A lysine in a surface loop, flanked by a backbone open to hydrogen bonding, was the landmark of this site on an NlpC/P60 domain-containing protein. The rest of the site mixed several arginines with helical patches rich in alanine. The binder was an antibody Fv. Every structure and outcome here reflects how a prediction model saw the interface, and nothing was measured at the bench.

Target sequence: MTDNTGAAVARAAEALVGVPFRLHGRDPRIGLDCIGLVAAALRGAGRKVDPPAGYGLRNRDPADPDAIARRCALLPARGPVRGGDILMVRPGPAQMHLLVCAGPDRFIHAHAGLRRVVAMPGPMPWPILRQWRPAEKD

Starting Fv: VH: EVQLVQSGAEVKKPGSSVKVSCKASGGTFRNFRISWVRQAPGQGLEWMGAITVIEGTTNYAQKFQGRVTITADESTSTAYMELSSLRSEDTAVYYCARIDLDMQAFMYWGQGTLVTVSS VL: NFMLTQPHSVSESPGKTVTISCTRSSGSIDNRYVQWYQQRPGSAPTTVIYEDNKRPSGVPDRFSGSIDSSSNSASLTISGLKTEDEADYYCQSYYARSQAYIFGGGTKLTVL

The two are predicted to dock like this:
Amino acid sequence: MTDNTGAAVARAAEALVGVPFRLHGRDPRIGLDCIGLVAAALRGAGRKVDPPAGYGLRNRDPADPDAIARRCALLPARGPVRGGDILMVRPGPAQMHLLVCAGPDRFIHAHAGLRRVVAMPGPMPWPILRQWRPAEKD
Amino acid sequence: EVQLVQSGAEVKKPGSSVKVSCKASGGTFRNFRISWVRQAPGQGLEWMGAITVIEGTTNYAQKFQGRVTITADESTSTAYMELSSLRSEDTAVYYCARIDLDMQAFMYWGQGTLVTVSS
Amino acid sequence: NFMLTQPHSVSESPGKTVTISCTRSSGSIDNRYVQWYQQRPGSAPTTVIYEDNKRPSGVPDRFSGSIDSSSNSASLTISGLKTEDEADYYCQSYYARSQAYIFGGGTKLTVL
Repeated sequence: MTDNTGAAVARAAEALVGVPFRLHGRDPRIGLDCIGLVAAALRGAGRKVDPPAGYGLRNRDPADPDAIARRCALLPARGPVRGGDILMVRPGPAQMHLLVCAGPDRFIHAHAGLRRVVAMPGPMPWPILRQWRPAEKD
Repeated sequence: EVQLVQSGAEVKKPGSSVKVSCKASGGTFRNFRISWVRQAPGQGLEWMGAITVIEGTTNYAQKFQGRVTITADESTSTAYMELSSLRSEDTAVYYCARIDLDMQAFMYWGQGTLVTVSS
Repeated sequence: NFMLTQPHSVSESPGKTVTISCTRSSGSIDNRYVQWYQQRPGSAPTTVIYEDNKRPSGVPDRFSGSIDSSSNSASLTISGLKTEDEADYYCQSYYARSQAYIFGGGTKLTVL
């Protein structure tokens, strides 16, 4: 059996295009923010997304993305972006944003200005601060 | 209101093929994964395969690989399952079922389609 | 793929409590959510438990789900049994590597 983990996450993210944006949104039927988008894509790929632990991470800063990624079985990745990767990017001077790669030239993110989840073509125009890849888990 | 409505019962001869339809209403069809699950008389539920509509990608259970074809038509919001080289043991009720967005559960099921394979 | 094993049948009297088990053959039961479906004769299945222990709207709270990591199993518990609970019950989980949905063999619940 080939490893389909990244492809499954990419497919799940693609299915979320058009979902309304909602600050703090975690339910794709109502709306998502960028964190909600990543969680929904991981769940749609068949993963348990840290169901009780968003409140139980006593040794981490709420702004500690590496600790959150580890709890979601997201491994640091380097090199070319591929489908299923999770990126943290800087779209502007005071902005941090999360997105899901649908492929090397296609990025899915929750866009507050457009009020919905959208697909953005490559190449990635913003600095990449973190790149994670879903770990195979079964 | 979410509904999955399947085509009617069929009687088929061994060696032929059957194609069952599943029309979805409610929600955004391209965002669905549609699964096909069958149940032989007196037997349990058996997953056959699924299509992720937006990509057109399919995944089939190994038992049915080579005999089952699952497709979707976005213009009519309809998924199809075709099973070829029918045998008597393929007599079953065939269900379509929908997995939404971030879920892993079949929350919506079609009414089922009885396919009878007899000489 | 892994298998989910359920008892073939269970029975219990009205008002009592029954537990139906669902044991995973390889890999950890904790890796993926477990769902439970009820199927009455002549009807399509309906969901009674999803994501291990959650109930859809309309499902009575006498239905509960749980996970036991030590026995590598999930359980459906029905308390205050009613005759209307007589049905077949299936557990289901997901295998991400093959993107396959795995059903247990089913359990016939008889309410005597």

Numbering runs sequentially along each chain; antibody residues carry VH or VL, and unprefixed residues belong to the target. In the starting model, the landmark K48 lay against VL Y33 and formed a salt bridge with VL D52. VH E55 paired with R11, VH D102 paired with R43, and CDR-L3 met the C-terminal D138. Each mutant was built on the current lead and compared with it.

VH I54Y, in CDR-H2, improved predicted binding and became the current lead. The isoleucine had rested against E14 and A15, whereas the tyrosine touched only E14, and VH Q104 lost its hydrogen bond to the R47 backbone. A broad ring may cover this helix better, but the contacts did not explain the gain.

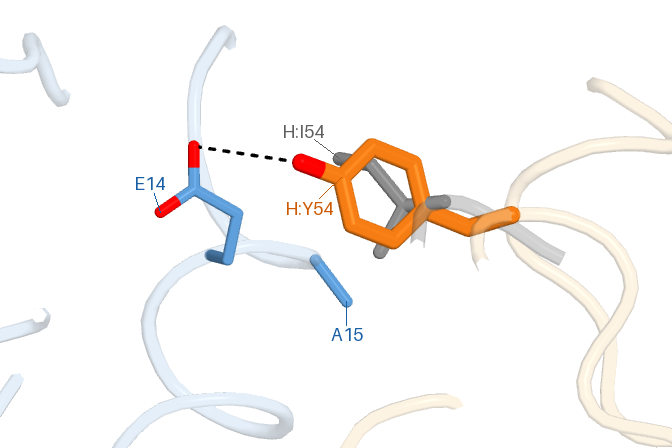
VH I54Y beside target E14 and A15, with the old side chain in gray, the new one in orange and target residues in blue. The close-ups each come from a single predicted structure, whose polar contacts are dashed; the description keeps to bonds found in a majority of the models.

VH D100L/VL Y33H, in CDR-H3 and CDR-L1, ranked far lower and was dropped. In the lead, VH D100 formed a salt bridge with R29, while VL Y33 lay along K48 and hydrogen-bonded to the V49 backbone. The mutant could not be placed reliably on the target. Leucine has no charge to offer an arginine and histidine has less reach than tyrosine, so either mutation could have been responsible.

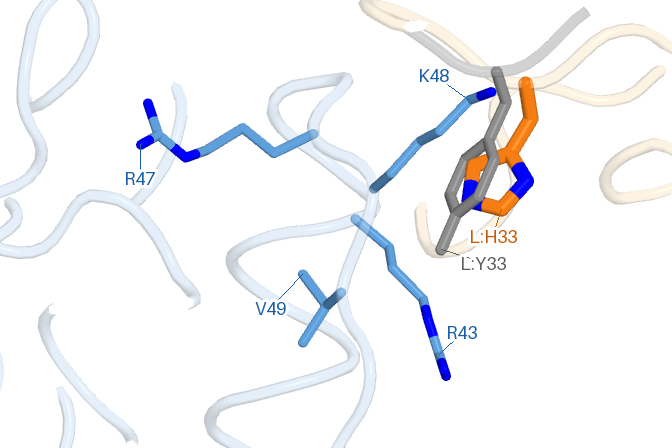
VL Y33H with target R43, R47, K48 and V49.

For VH N31R, in CDR-H1, the predicted effect was positive, and the mutation was kept. The asparagine had only grazed A15 in the current lead. Arginine hydrogen-bonded to the backbone of A15 and V17 and leaned against V19. Its length probably let it reach carbonyls left exposed where the helix gives way to a loop.

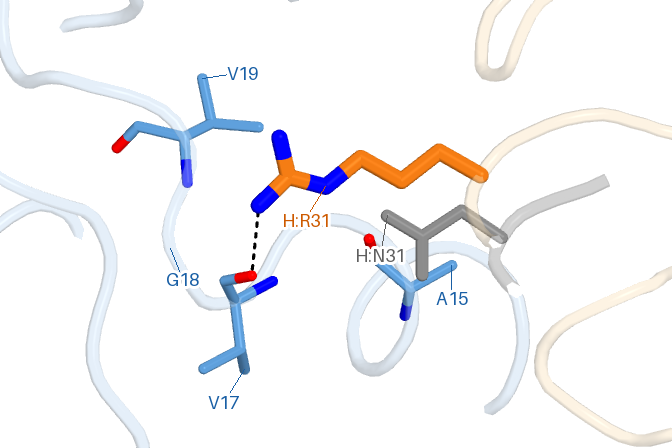
VH N31R with target A15, V17, G18 and V19.

VH R33S/VL D30N, in the first CDR of each chain, was predicted to weaken binding greatly and was set aside. VH R33 had donated a hydrogen bond to the G44 backbone, and VL D30 had held K48 through its own main chain. No trustworthy arrangement emerged for the mutant. Serine may be too short to stand in for arginine, though the pair did not isolate that effect.

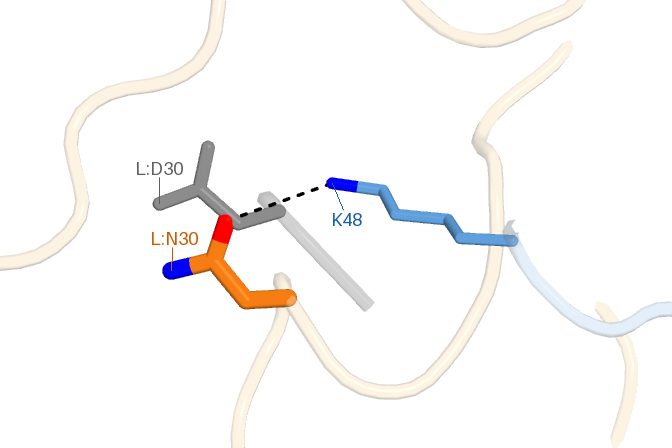
VL D30N next to target K48.

VH R33K/D100E, in CDR-H1 and CDR-H3, ranked higher and took over as the current lead. Lysine merely brushed G44, giving up the hydrogen bond. Glutamate stayed against R29 without the aspartate's salt bridge, although that bridge appeared in later models. Both charges were conserved, and the contacts gave no clear reason for the improvement.

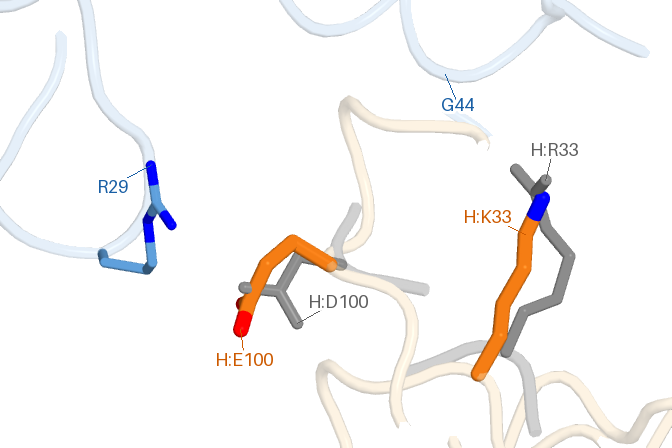
VH R33K/D100E with target R29 and G44.

Predicted binding was sharply reduced by VH Y54R/VL D52S/VL R97K/VL S98R, spanning CDR-H2, CDR-L2 and CDR-L3, so the lead stood. Beforehand, VH Y54 covered E14 and A15, VL D52 paired with K48, VL R97 touched D138 and VL S98 skimmed M1. The mutant's placement was too uncertain to read. Removing an acid and adding positive charge plausibly suited this basic site poorly, but no single mutation could be blamed.

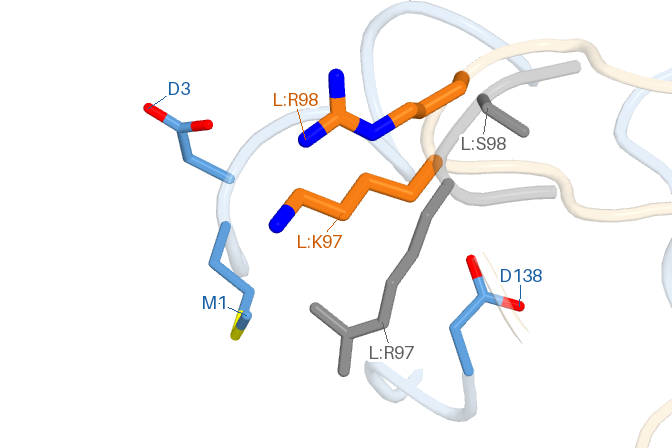
VL R97K/S98R with target M1, D3 and D138.

VH R30H/VH L101V/VL Y94H/VL R97K, in CDR-H1, CDR-H3 and CDR-L3, was predicted to strengthen binding, and all four mutations were carried forward. VH position 30 made no lasting contact with either side chain. VH L101 had sat on A15 and L16, and the smaller valine settled against A12 and P28. VL H94 only grazed A45 and G46, where tyrosine had rested on G46, while VL K97 kept the contact with D138. Meanwhile, VH Y54 picked up R11, and VH R31 left V19 and recovered a hold on A15 that had lapsed. The VH loops may have seated better on the helix, but the credit belonged to the set.

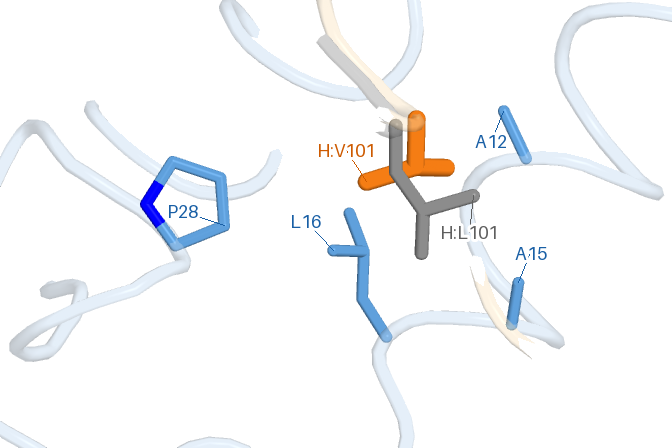
VH L101V among target A12, A15, L16 and P28.

VL R32W, in CDR-L1, ranked lower and was not kept. Arginine had both touched G46 and hydrogen-bonded to its backbone. Tryptophan lay against G46 and K137 but made no such bond, suggesting that this loop valued a well-placed donor over extra surface.

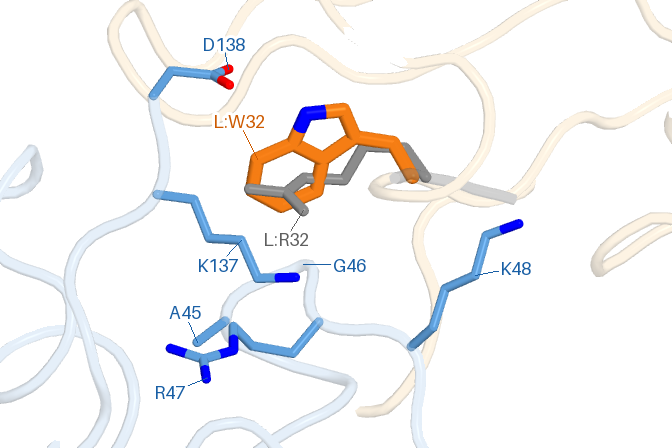
VL R32W with target A45 to K48, K137 and D138.

VH R31L/VL Y33F, in CDR-H1 and CDR-L1, had a strongly negative predicted effect and was discarded. Leucine still touched A15 and phenylalanine still lay along K48, but the hydrogen bonds to the backbone of A15, V17 and V49 were gone. A new contact between VH V101 and L16 did not compensate. The missing donors were the likely cause, in unknown shares.

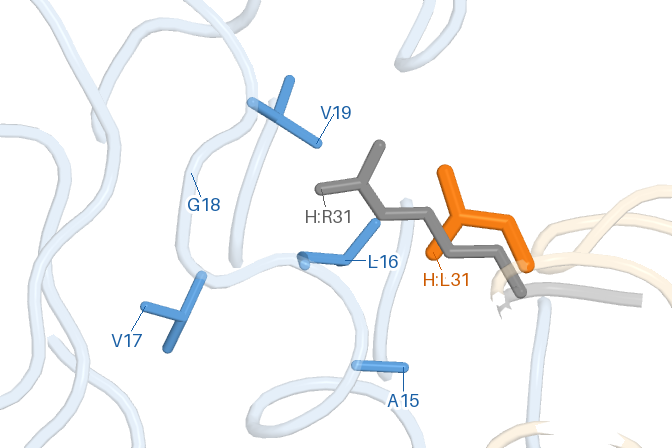
VH R31L beside the target stretch from A15 to V19.

VH R31N/VH Y54V/VH D102S/VL D30G, touching every VH CDR and CDR-L1, was predicted to impair binding severely, leaving the lead in place. VH N31 scarcely reached A15, and VH V54 traded R11 for E14 while staying on A15. VH D102 had nestled against P28 and A40, paired with R29 and made a backbone hydrogen bond to R43; serine retained only A40. VL G30 preserved the main-chain bond to K48. The salt bridges from VH E55 to R11 and VH E100 to R29 also vanished, and VH E55 ended up near the like-charged E14. The damage looked spread across the VH polar network.

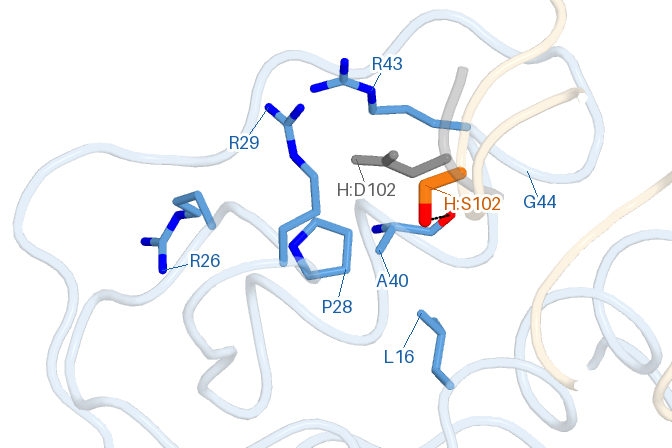
VH D102S with target P28, R29, A40, R43 and their neighbours.

VH R31Q alone reduced predicted binding, so arginine stayed. Glutamine kept the hydrogen bond to the A15 backbone but lost the one to V17, along with the close fit against A15. New contacts from VH V101 to L16 and VL R24 to D138 did not make up for it. As with asparagine, a shorter, neutral donor seemed unable to span the end of the helix.

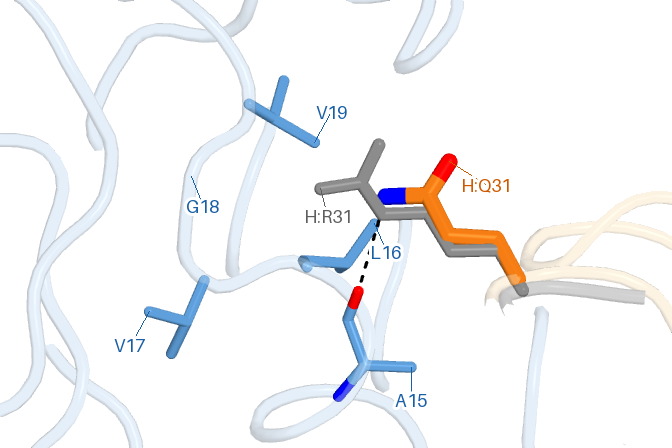
VH R31Q with target residues A15 through V19.

With VL D30G/N31D, in CDR-L1, predicted binding was essentially unchanged, and the lead was retained. Glycine maintained the main-chain bond to K48. VL N31 had been only marginally in contact with K48, and the aspartate replacing it sat near the acidic D138, with no evident net cost to the pair.

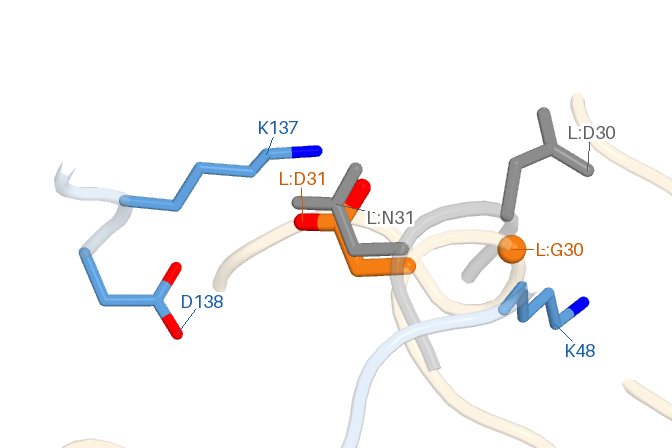
VL D30G/N31D with target K48, K137 and D138.

VL D30R, a charge reversal in the same loop, ranked about level and was not adopted. The hydrogen bond to K48 persisted, presumably because it came from the antibody's backbone, which aspartate, glycine and arginine all supplied.

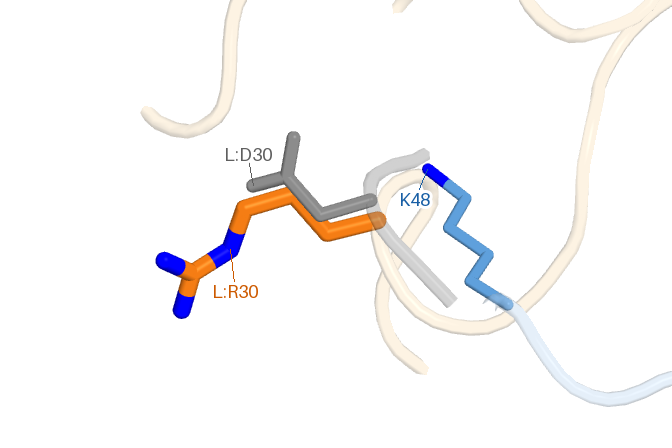
VL D30R beside target K48.

VH Y54I/D102G, in CDR-H2 and CDR-H3, ranked much lower and was rejected. Isoleucine held A15 but not R11. Glycine gave up the aspartate's contacts with P28 and R29 and only skimmed A40, R43 and G44, and VH E100 lost its salt bridge to R29 too. Gains elsewhere at L16 and D138 did not offset this. Isoleucine had already ranked below tyrosine, so the lost acid may have been only part of the cause.

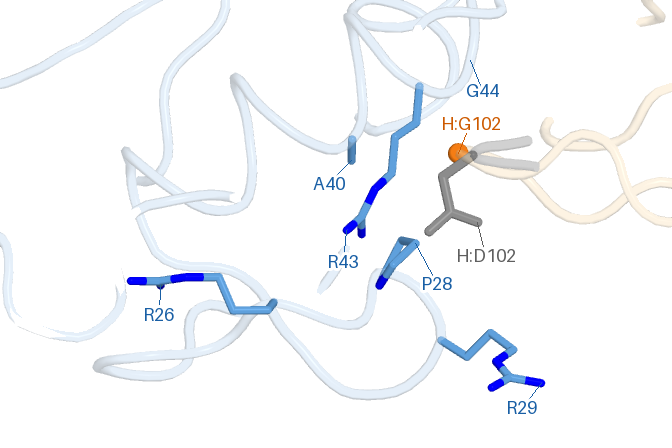
VH D102G with target R26, P28, R29, A40, R43 and G44.

The best design overall carried VH R30H/N31R/R33K/I54Y/D100E/L101V and VL Y94H/R97K. It ranked far higher than the start, and its interface was predicted with confidence.

Final Fv: VH: EVQLVQSGAEVKKPGSSVKVSCKASGGTFHRFKISWVRQAPGQGLEWMGAITVYEGTTNYAQKFQGRVTITADESTSTAYMELSSLRSEDTAVYYCARIEVDMQAFMYWGQGTLVTVSS VL: NFMLTQPHSVSESPGKTVTISCTRSSGSIDNRYVQWYQQRPGSAPTTVIYEDNKRPSGVPDRFSGSIDSSSNSASLTISGLKTEDEADYYCQSHYAKSQAYIFGGGTKLTVL

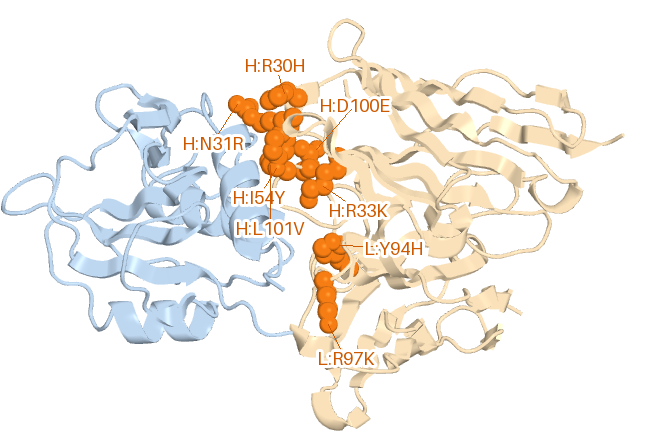
The whole final complex, with the target in pale blue, the Fv in pale orange and side chains that differ from the start as orange spheres.

Against this target, the predictions favored long hydrogen-bond donors facing exposed backbone and acids facing the basic side chains. Single mutations supported arginine at VH 31 for A15 and V17, arginine at VL 32 for G46, and tyrosine over isoleucine at VH 54 on the helix bearing R11 and A15. Contacts and combined mutations pointed, less directly, to acids at VH 100 and VH 102 for R29, at VH 55 for R11 and at VL 52 for K48. They also suggested a compact hydrophobic residue at VH 101, and tyrosine at VL 33 to lie along K48 and reach V49. VL 30 worked through its backbone and tolerated very different side chains. The models argued against replacing the donors at VH 31, VL 32 and VL 33 with shorter or more hydrophobic residues, and against combinations that stripped away the salt-bridging acids.